# Replacements in a nanobody directed at lysozyme

The target is lysozyme: MQISAEGLKIIQSAEKFEPKFYYENAHIATVGWGHALTTPAGQLIDYDVFGRAKADQLAREAMQRMFGKQEITVPEADALLTKDLARFVAAVNAVADDKTYQCEFDAMVSMAFNIGTAGFASSAVARLHKAGNRKVGQVSMSALSAAAKNKASPTDIKIAFVRWSNVNGAYSLGLFRRRLAEIMVYGGMKAEDALKTAWSFKG

The starting nanobody, numbered sequentially along its chain, is: QWQLVESGGGLVQAGGSLRLSCTASGFPFSKYNLGWYRQTAGNEREWVAFISIGGNINYADSVKGRFTISRDNAKNTVYLQMNSLKPEDTAVYYCAAEAGRYGPTSWGQGTPVTVSS

The predicted pose of the binder on its target:
């Protein structure tokens, strides 16, 4: 299966378009829809590794090498995202089957893109989906917020998603809202409506 | 220079314990998801344990309840505490790092573990 336009809407809503390189929260030089810039040897351009001046030089060199310029267009960023998604699509295809709905696939690709392929492959989301435990049912955002803080082994796909709401061991409302949107898309809601509904939750 | 170096492997009798360590250098360890894998001769690497930057922990069914993964970001080290070892746990153990969505992994060179009956 391949990601659809609905899955791309989730990712692009979360990743904001940036035409010039910038340093995201982990200090990695990034451009477009969250594409990490690398050295010719494939090393991430992280200013904690190289220092700011050297990282800036390496990032400018990467932009010149890849694009011949320092500012990219939305179509160029879209092409990068398509390439970047290939390994996450592959990770989700490893647990998908002929009964997997497109909306389920899209939500899982969005999650894998955020938490990484190893995180997704080892997740309760991947386990429950592969086992056929795919029913979303009613979504209570307050109940799921409470469940996101619990370490019990989930048998409910919704709880399996919200378990991935932490950064540095602490709850993140932003990550929780992203998981909520993914749950609602997994259950068949359109991405735009899922995002609006999820971001209406205030905590 | 990116490096992951495993240590703590060796020969142990069934029912025994070992603690594996993997120390990172040349990159910002706290930004990485960490995993342990193992490989026997003629087989693909098998996932064993995972710990995310957000604190999510998962285990393969074959080791759940016996193995514990942990990380110490101050020491740039991930650990695998292996208890109640079985001959089936005999393998070369590798640690791996992933910067979320940015790259697939950096791998260590491996540390051999032999569990005798």
């Amino acid at each position: 299966m391949q990601i659809s336009a609905e899955g791309l809407k989730i990712i692009q809503s979360a990743e904001k378009f940036e035409p010039k390189f910038y340093y995201e929260n982990a200090h990695i030089a990034t451009v477009g829809w969250g594409h990490a810039l690398t050295t010719p040897a494939g090393q991430l351009i992280d200013y904690d590794v190289f220092g700011r001046a050297k990282a800036d030089q390496l990032a400018r060199e990467a932009m010149q090498r890849m694009f011949g310029k320092q500012e990219i267009t939305v179509p160029e960023a879209d092409a990068l995202l398509t390439k970047d998604l290939a390994r996450f699509v592959a990770a989700v295809n490893a647990v998908a089957d002929d009964k997997t709905y497109q909306c389920e696939f899209d939500a899982m690709v969005s999650m894998a893109f955020n938490i990484g392929t190893a995180g997704f492959a080892s997740s309760a989301v991947a386990r429950l989906h592969k086992a056929g435990n795919r029913k979303v049912g009613q979504v209570s955002m307050s109940a799921l917020s409470a469940a996101a803080k619990n370490k019990a082994s989930p048998t409910d796909i919704k709880i399996a998603f919200v378990r991935w709401s932490n950064v540095n061991g602490a709850y993140s409302l932003g990550l929780f809202r992203r998981r909520l949107a993914e749950i609602m898309v997994y259950g068949g809601m359109k991405a735009e409506d899922a995002l609006k509904t999820a971001w209406s939750f205030k905590g | 220079q990116w490096q992951l170096v495993e240590s703590g492997g060796g020969l142990v009798q069934a029912g025994g314990s070992l603690r594996l360590s993997c120390t990172a250098s040349g990159f910002p360890f706290s930004k990485y998801n960490l995993g342990w894998y193992r490989q026997t001769a003629g087989n693909e690497r098998e996932w064993v344990a995972f710990i995310s930057i957000g604190g999510n922990i998962n285990y393969a069914d074959s080791v759940k309840g016996r193995f514990t993964i942990s990380r110490d970001n101050a020491k740039n080290t991930v650990y695998l505490q292996m208890n109640s070892l079985k001959p089936e746990d005999t393998a070369v153990y590798y640690c791996a790092a992933e910067a979320g969505r940015y790259g697939p992994t950096s791998w260590g060179q491996g540390t051999p573990v032999t569990v005798s009956s």

All structures and binding effects described here are computed, and none has been measured.

## Phe50Leu

The first step, Phe50Leu in CDR2, is predicted to be tolerated. Phenylalanine lies against target Ala118, Gly119, Ser122 and Trp164, and leucine keeps all but the tryptophan, so a smaller hydrophobic group appears sufficient. Elsewhere, binder Arg101 loses contact with target Phe88, while the binder's Gly103 backbone gains a hydrogen bond to target Arg87. The starting design remains the template, the best design so far.

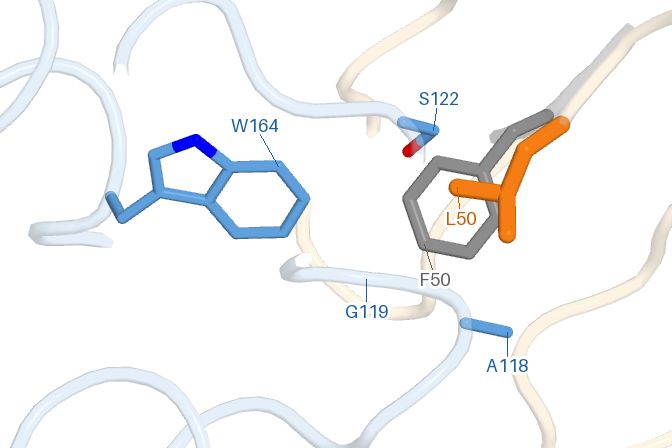
Phe50Leu beside target Ala118, Gly119, Ser122 and Trp164, with the old side chain gray, the new one orange and target residues blue. Each close-up shows one of several predicted models, with close polar atoms joined by dashes; the text goes by what most predictions agree on, which may be fewer bonds.

## Lys31Ile and Phe50Tyr

Pairing Lys31Ile in CDR1 with Phe50Tyr leaves predicted affinity about level. Isoleucine gives up salt bridges to target Asp46 and Asp48 and a hydrogen bond to the Ala26 backbone, touching Ile28 instead. Tyrosine preserves the phenylalanine's contacts, and binder Arg101 gains a salt bridge to target Glu24. Gains may offset losses, and neither replacement is kept.

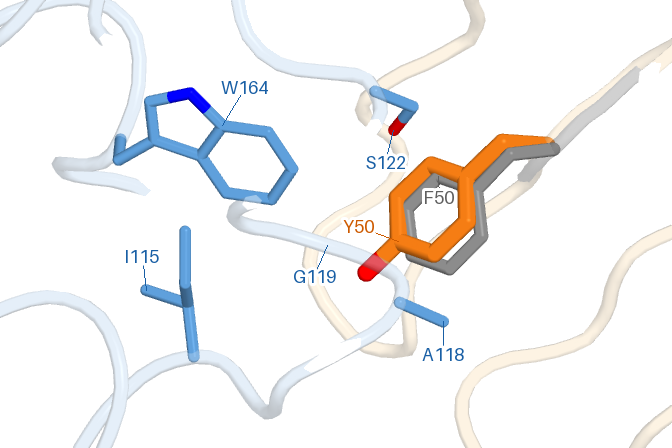
Phe50Tyr among target Ile115, Ala118, Gly119, Ser122 and Trp164.

## Gly54Asn and Glu98Trp

With Gly54Asn in CDR2 and Glu98Trp in CDR3, the nanobody is expected to be a weaker binder. In the template, Gly54 skirts the target loop from Asn166 to Gly169, while Glu98 hydrogen-bonds to target Thr117 and the backbone of Thr117 and Ala118. The variant cannot be placed reliably and is dropped. Added bulk at either site could be responsible.

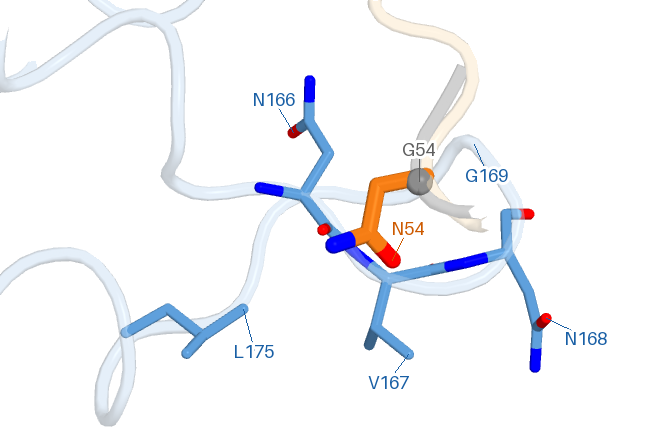
Gly54Asn near target Asn166 to Gly169, with the variant laid onto the template's pose.

## Glu98Gly

Glu98Gly is predicted to diminish binding and is not retained. Glycine has no side chain to accept hydrogen bonds from target Thr117 and Ala118 or to rest against Gly116 and Ala118. The replacement plausibly removes an anchor for CDR3, although the variant's binding geometry is uncertain.

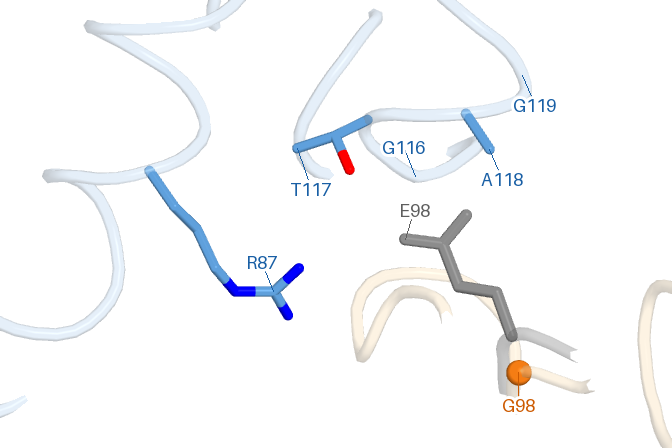
Glu98Gly with target Arg87 and Gly116 to Gly119.

## Gly103Arg

By the score, Gly103Arg in CDR3 is neither superior nor inferior. Glycine only grazes target Arg87, whereas arginine leans on target Leu44. Its charge finds no salt-bridge partner, which may be why the added contact brings no benefit. The template is unchanged.

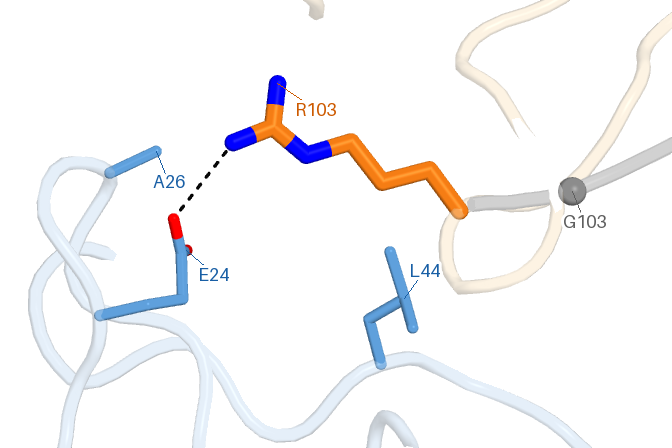
Gly103Arg near target Glu24, Ala26 and Leu44, with the old binder laid onto the new pose.

## Arg101Asn

The CDR3 replacement Arg101Asn is predicted to be tolerated, but is not adopted. The salt bridge to target Glu15 disappears, while contact with Phe88 and Phe113 and the main-chain hydrogen bond to Arg87 persist. The bridge thus seems dispensable, though new contacts may compensate: binder Gly26, Tyr32 and Asn58 gain interactions with target Gln43, Leu44 and Ser122, respectively.

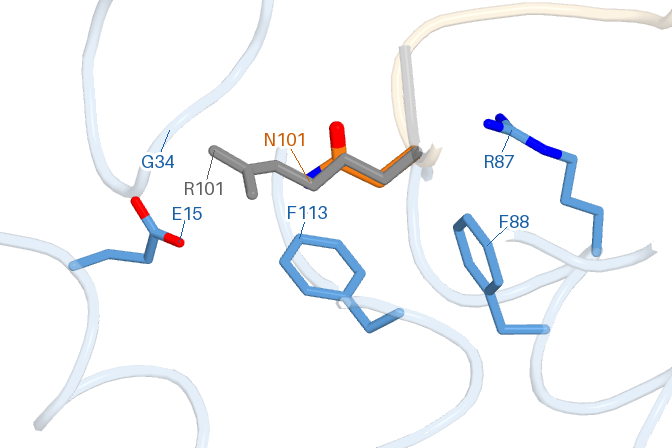
Arg101Asn beside target Glu15, Arg87, Phe88 and Phe113.

## Phe50Thr and Arg101Met

Predicted affinity decreases sharply from the template's level in the variant carrying Phe50Thr and Arg101Met, and the pair is discarded. No dependable pose emerges. Threonine may be too small to cover the target surface from Ala118 to Trp164, and methionine cannot form the salt bridge to target Glu15, but their effects are not separated.

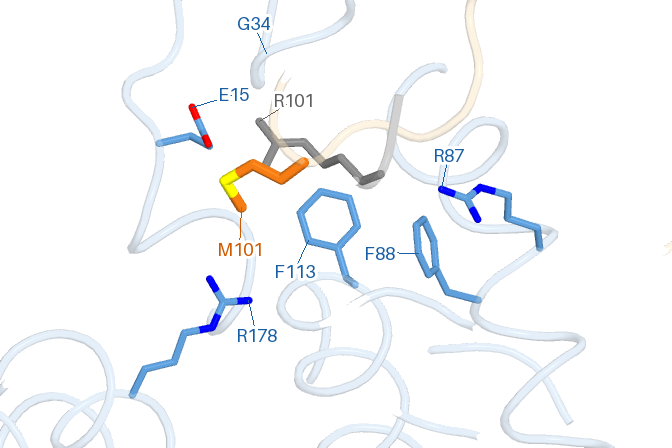
Arg101Met with target Glu15, Arg87, Phe88, Phe113 and Arg178.

## Gly54Asn

Gly54Asn alone is predicted to be damaging, so the template keeps glycine. The variant's contacts cannot be assigned with confidence. Glycine makes only faint contact with target Asn166 to Gly169, so its value may lie in leaving room for that loop or in permitting a particular CDR2 turn.

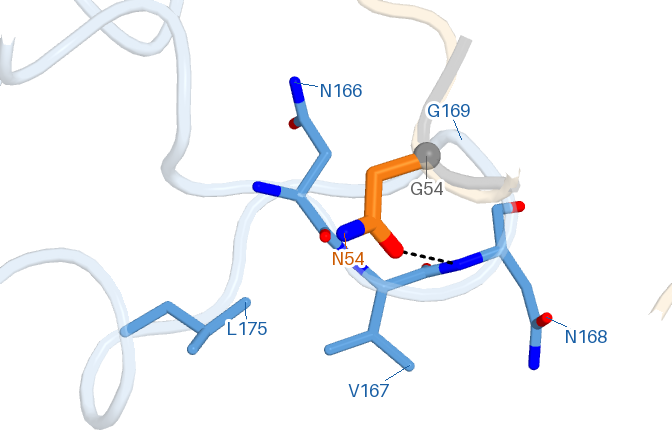
Gly54Asn alongside target Asn166 to Gly169 and Leu175.

## Arg101Gly

The Arg101Gly variant is inferior by the score and is set aside, with no trustworthy model of its complex. Glycine and the tolerated asparagine both lack the charge that pairs with target Glu15. The likelier cause is therefore the loss of a side chain against target Phe88 and Phe113, or a more flexible CDR3.

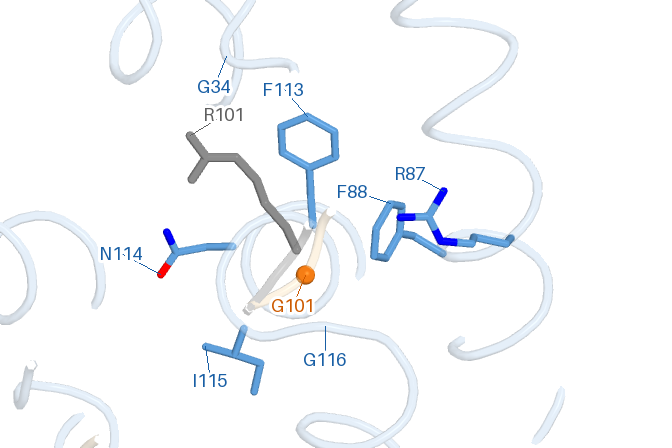
Arg101Gly near target Gly34, Arg87, Phe88 and Phe113.

## Phe50Lys

Phe50Lys is expected to give a weaker binder and is not carried forward. Its pose is unresolved, but lysine would bring a charge to the largely nonpolar target patch around Ala118, Gly119 and Trp164. The cost of stripping water from that charge could explain why leucine and tyrosine are accepted here and lysine is not.

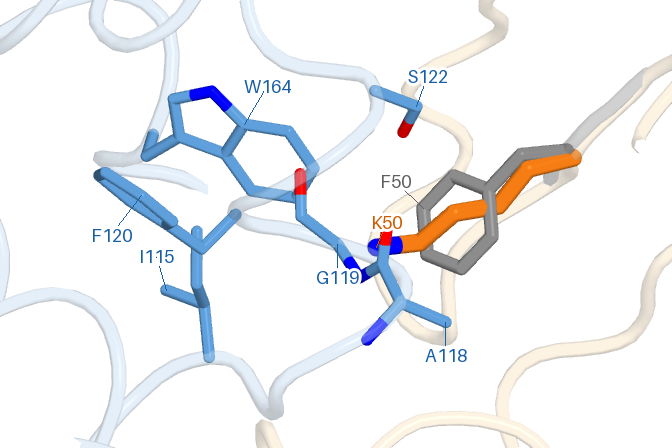
Phe50Lys among target Ala118, Gly119, Ser122 and Trp164, with the variant laid onto the template's pose.

## Ala99Arg

Ala99Arg in CDR3 is predicted to boost binding. Alanine scarcely reaches target Leu44. Arginine extends along target Ile28 and Leu44, hydrogen-bonds to the Ala26 backbone and forms a salt bridge with Asp46. Its long aliphatic stem and positive tip appear to suit a hydrophobic surface with an acidic edge, outweighing the lost packing of binder Lys31 against target Ala26. This variant becomes the template.

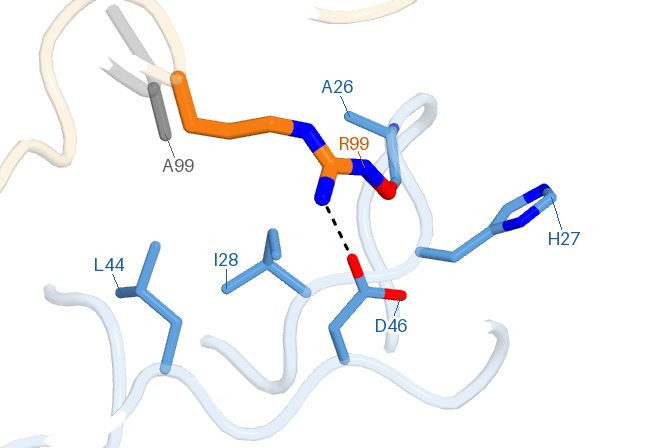
Ala99Arg with target Ala26, Ile28, Leu44 and Asp46.

## Gly54Gln

On the new template, Gly54Gln is predicted to be severely damaging and is rejected. The light contact with target Asn166, Asn168 and Gly169 gives way to an uncertain pose. Together with the asparagine result, this suggests that the position has little room for a side chain or needs glycine's backbone freedom.

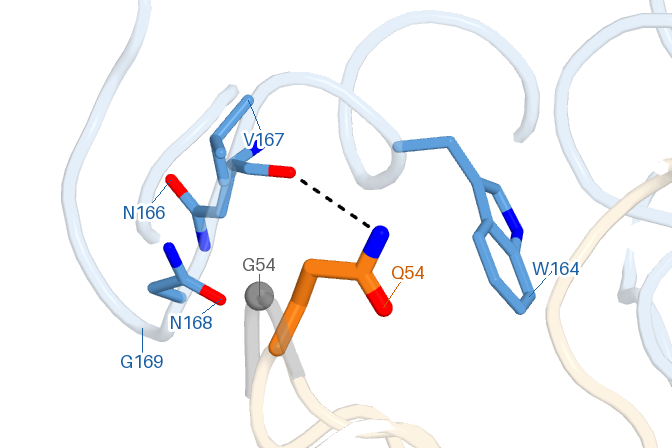
Gly54Gln beside target Trp164 and Asn166 to Gly169.

## Asn58Glu

With Asn58Glu in CDR2, predicted affinity increases greatly. Asparagine touches only target Ser122, whereas glutamate also meets Ser123 and forms a salt bridge with Arg127, the probable source of the gain. Binder framework residue Trp47 adds a hydrogen bond to target Ser122, while a backbone hydrogen bond between binder Ile53 and target Gly169 is lost. Glu58 joins Arg99 in the template.

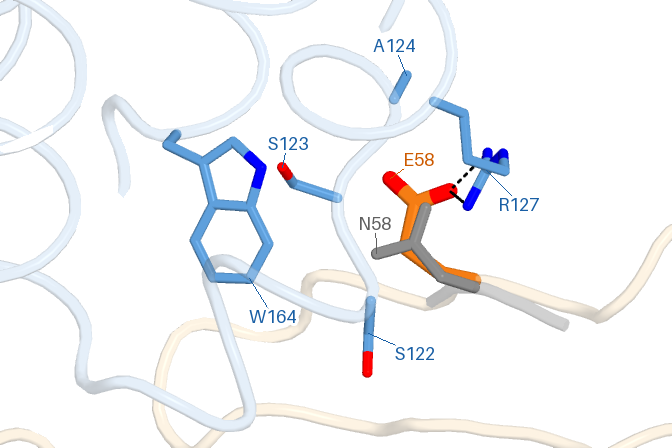
Asn58Glu near target Ser122, Ser123 and Arg127.

## Asn33Asp and Glu98Asp

Asn33Asp in CDR1, together with Glu98Asp, is predicted to be advantageous. Binder position 33 is in marginal contact with target Ile115 both before and after. Asp98 stays against target Ala118 but loses the glutamate's hydrogen bonds to Thr117 and the Ala118 backbone. These contacts do not explain the gain, and neither replacement can be credited alone. Both enter the template.

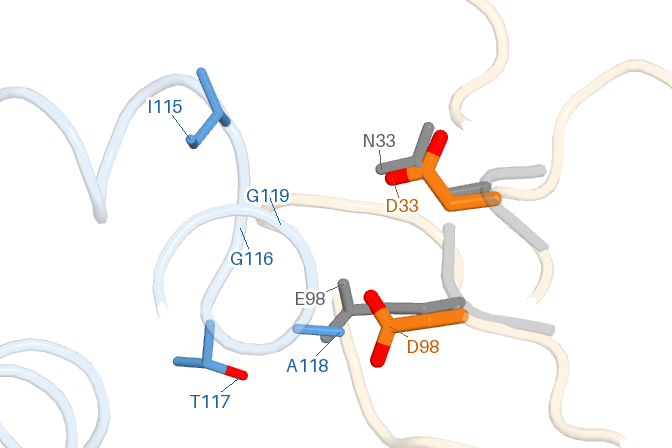
Glu98Asp and Asn33Asp with target Ile115 to Gly119.

## Asn56Asp and Gly100Pro

Combining Asn56Asp in CDR2 with Gly100Pro in CDR3 is expected to make a much weaker binder. Position 56 trades a hydrogen bond to the target's Arg163 backbone and contact with Trp164 for a hydrogen bond to Asn166. Position 100 remains loosely associated with target Ile115 and Gly116. Aspartate cannot donate a hydrogen bond as asparagine does, and proline may strain CDR3, so either could be at fault. Neither is kept.

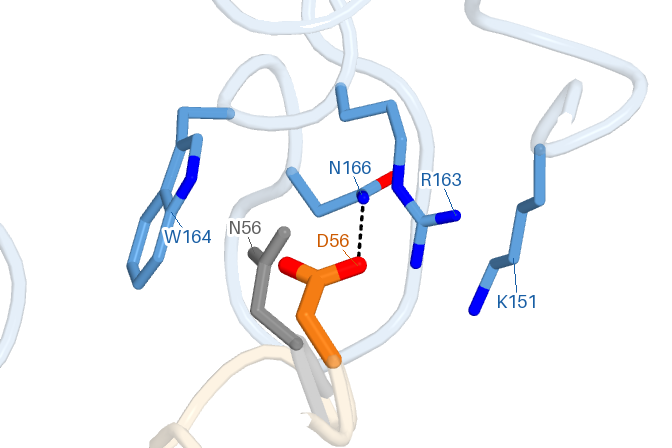
Asn56Asp among target Lys151, Arg163, Trp164 and Asn166.

## Glu58Asp

Glu58Asp is inferior by the score. In the current template, glutamate pairs with both target Arg127 and Arg163 and lies along Ser122 and Ser123. Aspartate retains only the Arg127 salt bridge. Because the charge is the same, reach appears to matter, and glutamate stays.

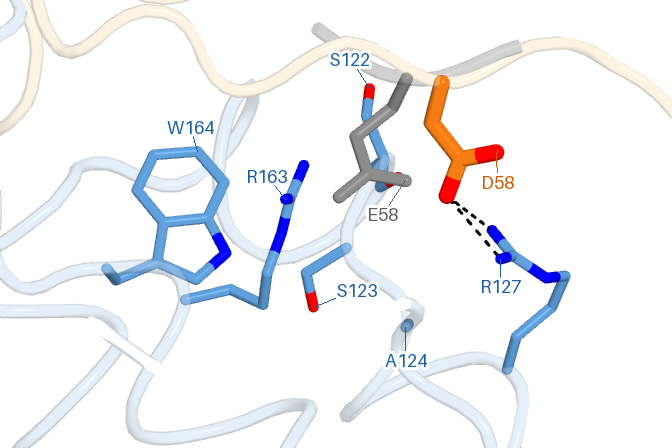
Glu58Asp beside target Ser122, Ser123, Arg127 and Arg163.

## Arg101Glu

Arg101Glu is predicted to diminish binding substantially. The main-chain hydrogen bond to target Arg87 survives, but the salt bridge to Glu15, a hydrogen bond to the Gly34 backbone and the contacts with Phe88 and Phe113 all vanish. Since neutral asparagine is tolerated in an earlier step, repulsion from target Glu15 probably displaces the side chain. The template keeps arginine.

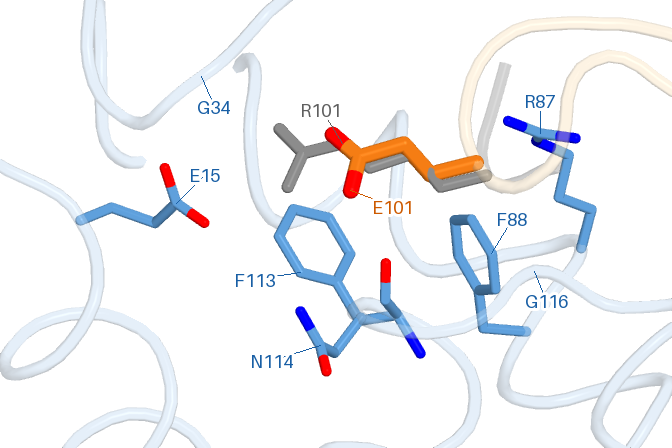
Arg101Glu with target Glu15, Gly34, Arg87, Phe88 and Phe113.

## Asn33Asp, Asn58Glu, Glu98Asp and Ala99Arg combined

The best design overall carries these four replacements. It has a confidently modelled interface and is expected to be a far stronger binder than the starting nanobody.

Its sequence is: QWQLVESGGGLVQAGGSLRLSCTASGFPFSKYDLGWYRQTAGNEREWVAFISIGGNIEYADSVKGRFTISRDNAKNTVYLQMNSLKPEDTAVYYCAADRGRYGPTSWGQGTPVTVSS

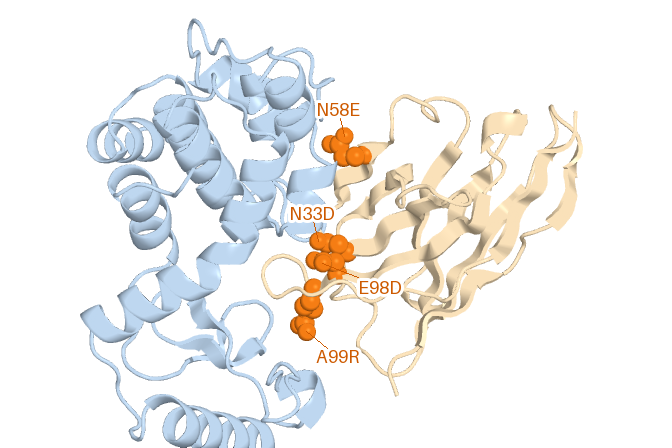
The whole final complex, with lysozyme pale blue, the nanobody pale orange and the side chains that differ from the start as orange spheres.

## What the predictions favor

The predictions favor long, charged side chains that meet opposite charges while lying along the target surface. Binder Glu58 reaches target Arg127 and Arg163, and binder Arg99 crosses target Ile28 and Leu44 to reach Asp46. Aspartates at binder positions 33 and 98 are favored as a pair, for unclear reasons.

Binder position 50 is best served by a sizeable, uncharged group over target Ala118 and Gly119, such as phenylalanine or leucine. Position 101 suits a side chain that rests by target Phe88 and Phe113, either arginine or asparagine. The final model also uses binder Lys31 at target Asp46 and Asp48, Trp47 at target Ser122, Asn56 at target Arg163 and Trp164, and Tyr102 at target Glu24, although no step tests these alone.

The predictions disfavor replacing binder Gly54, whose backbone hydrogen-bonds to target Gly169 in the final model, with asparagine or glutamine. They also argue against lysine at binder position 50, a shorter acid at 58, glycine at 98 or 101, and a negative charge at 101, as well as the pairs Thr50 with Met101 and Asp56 with Pro100.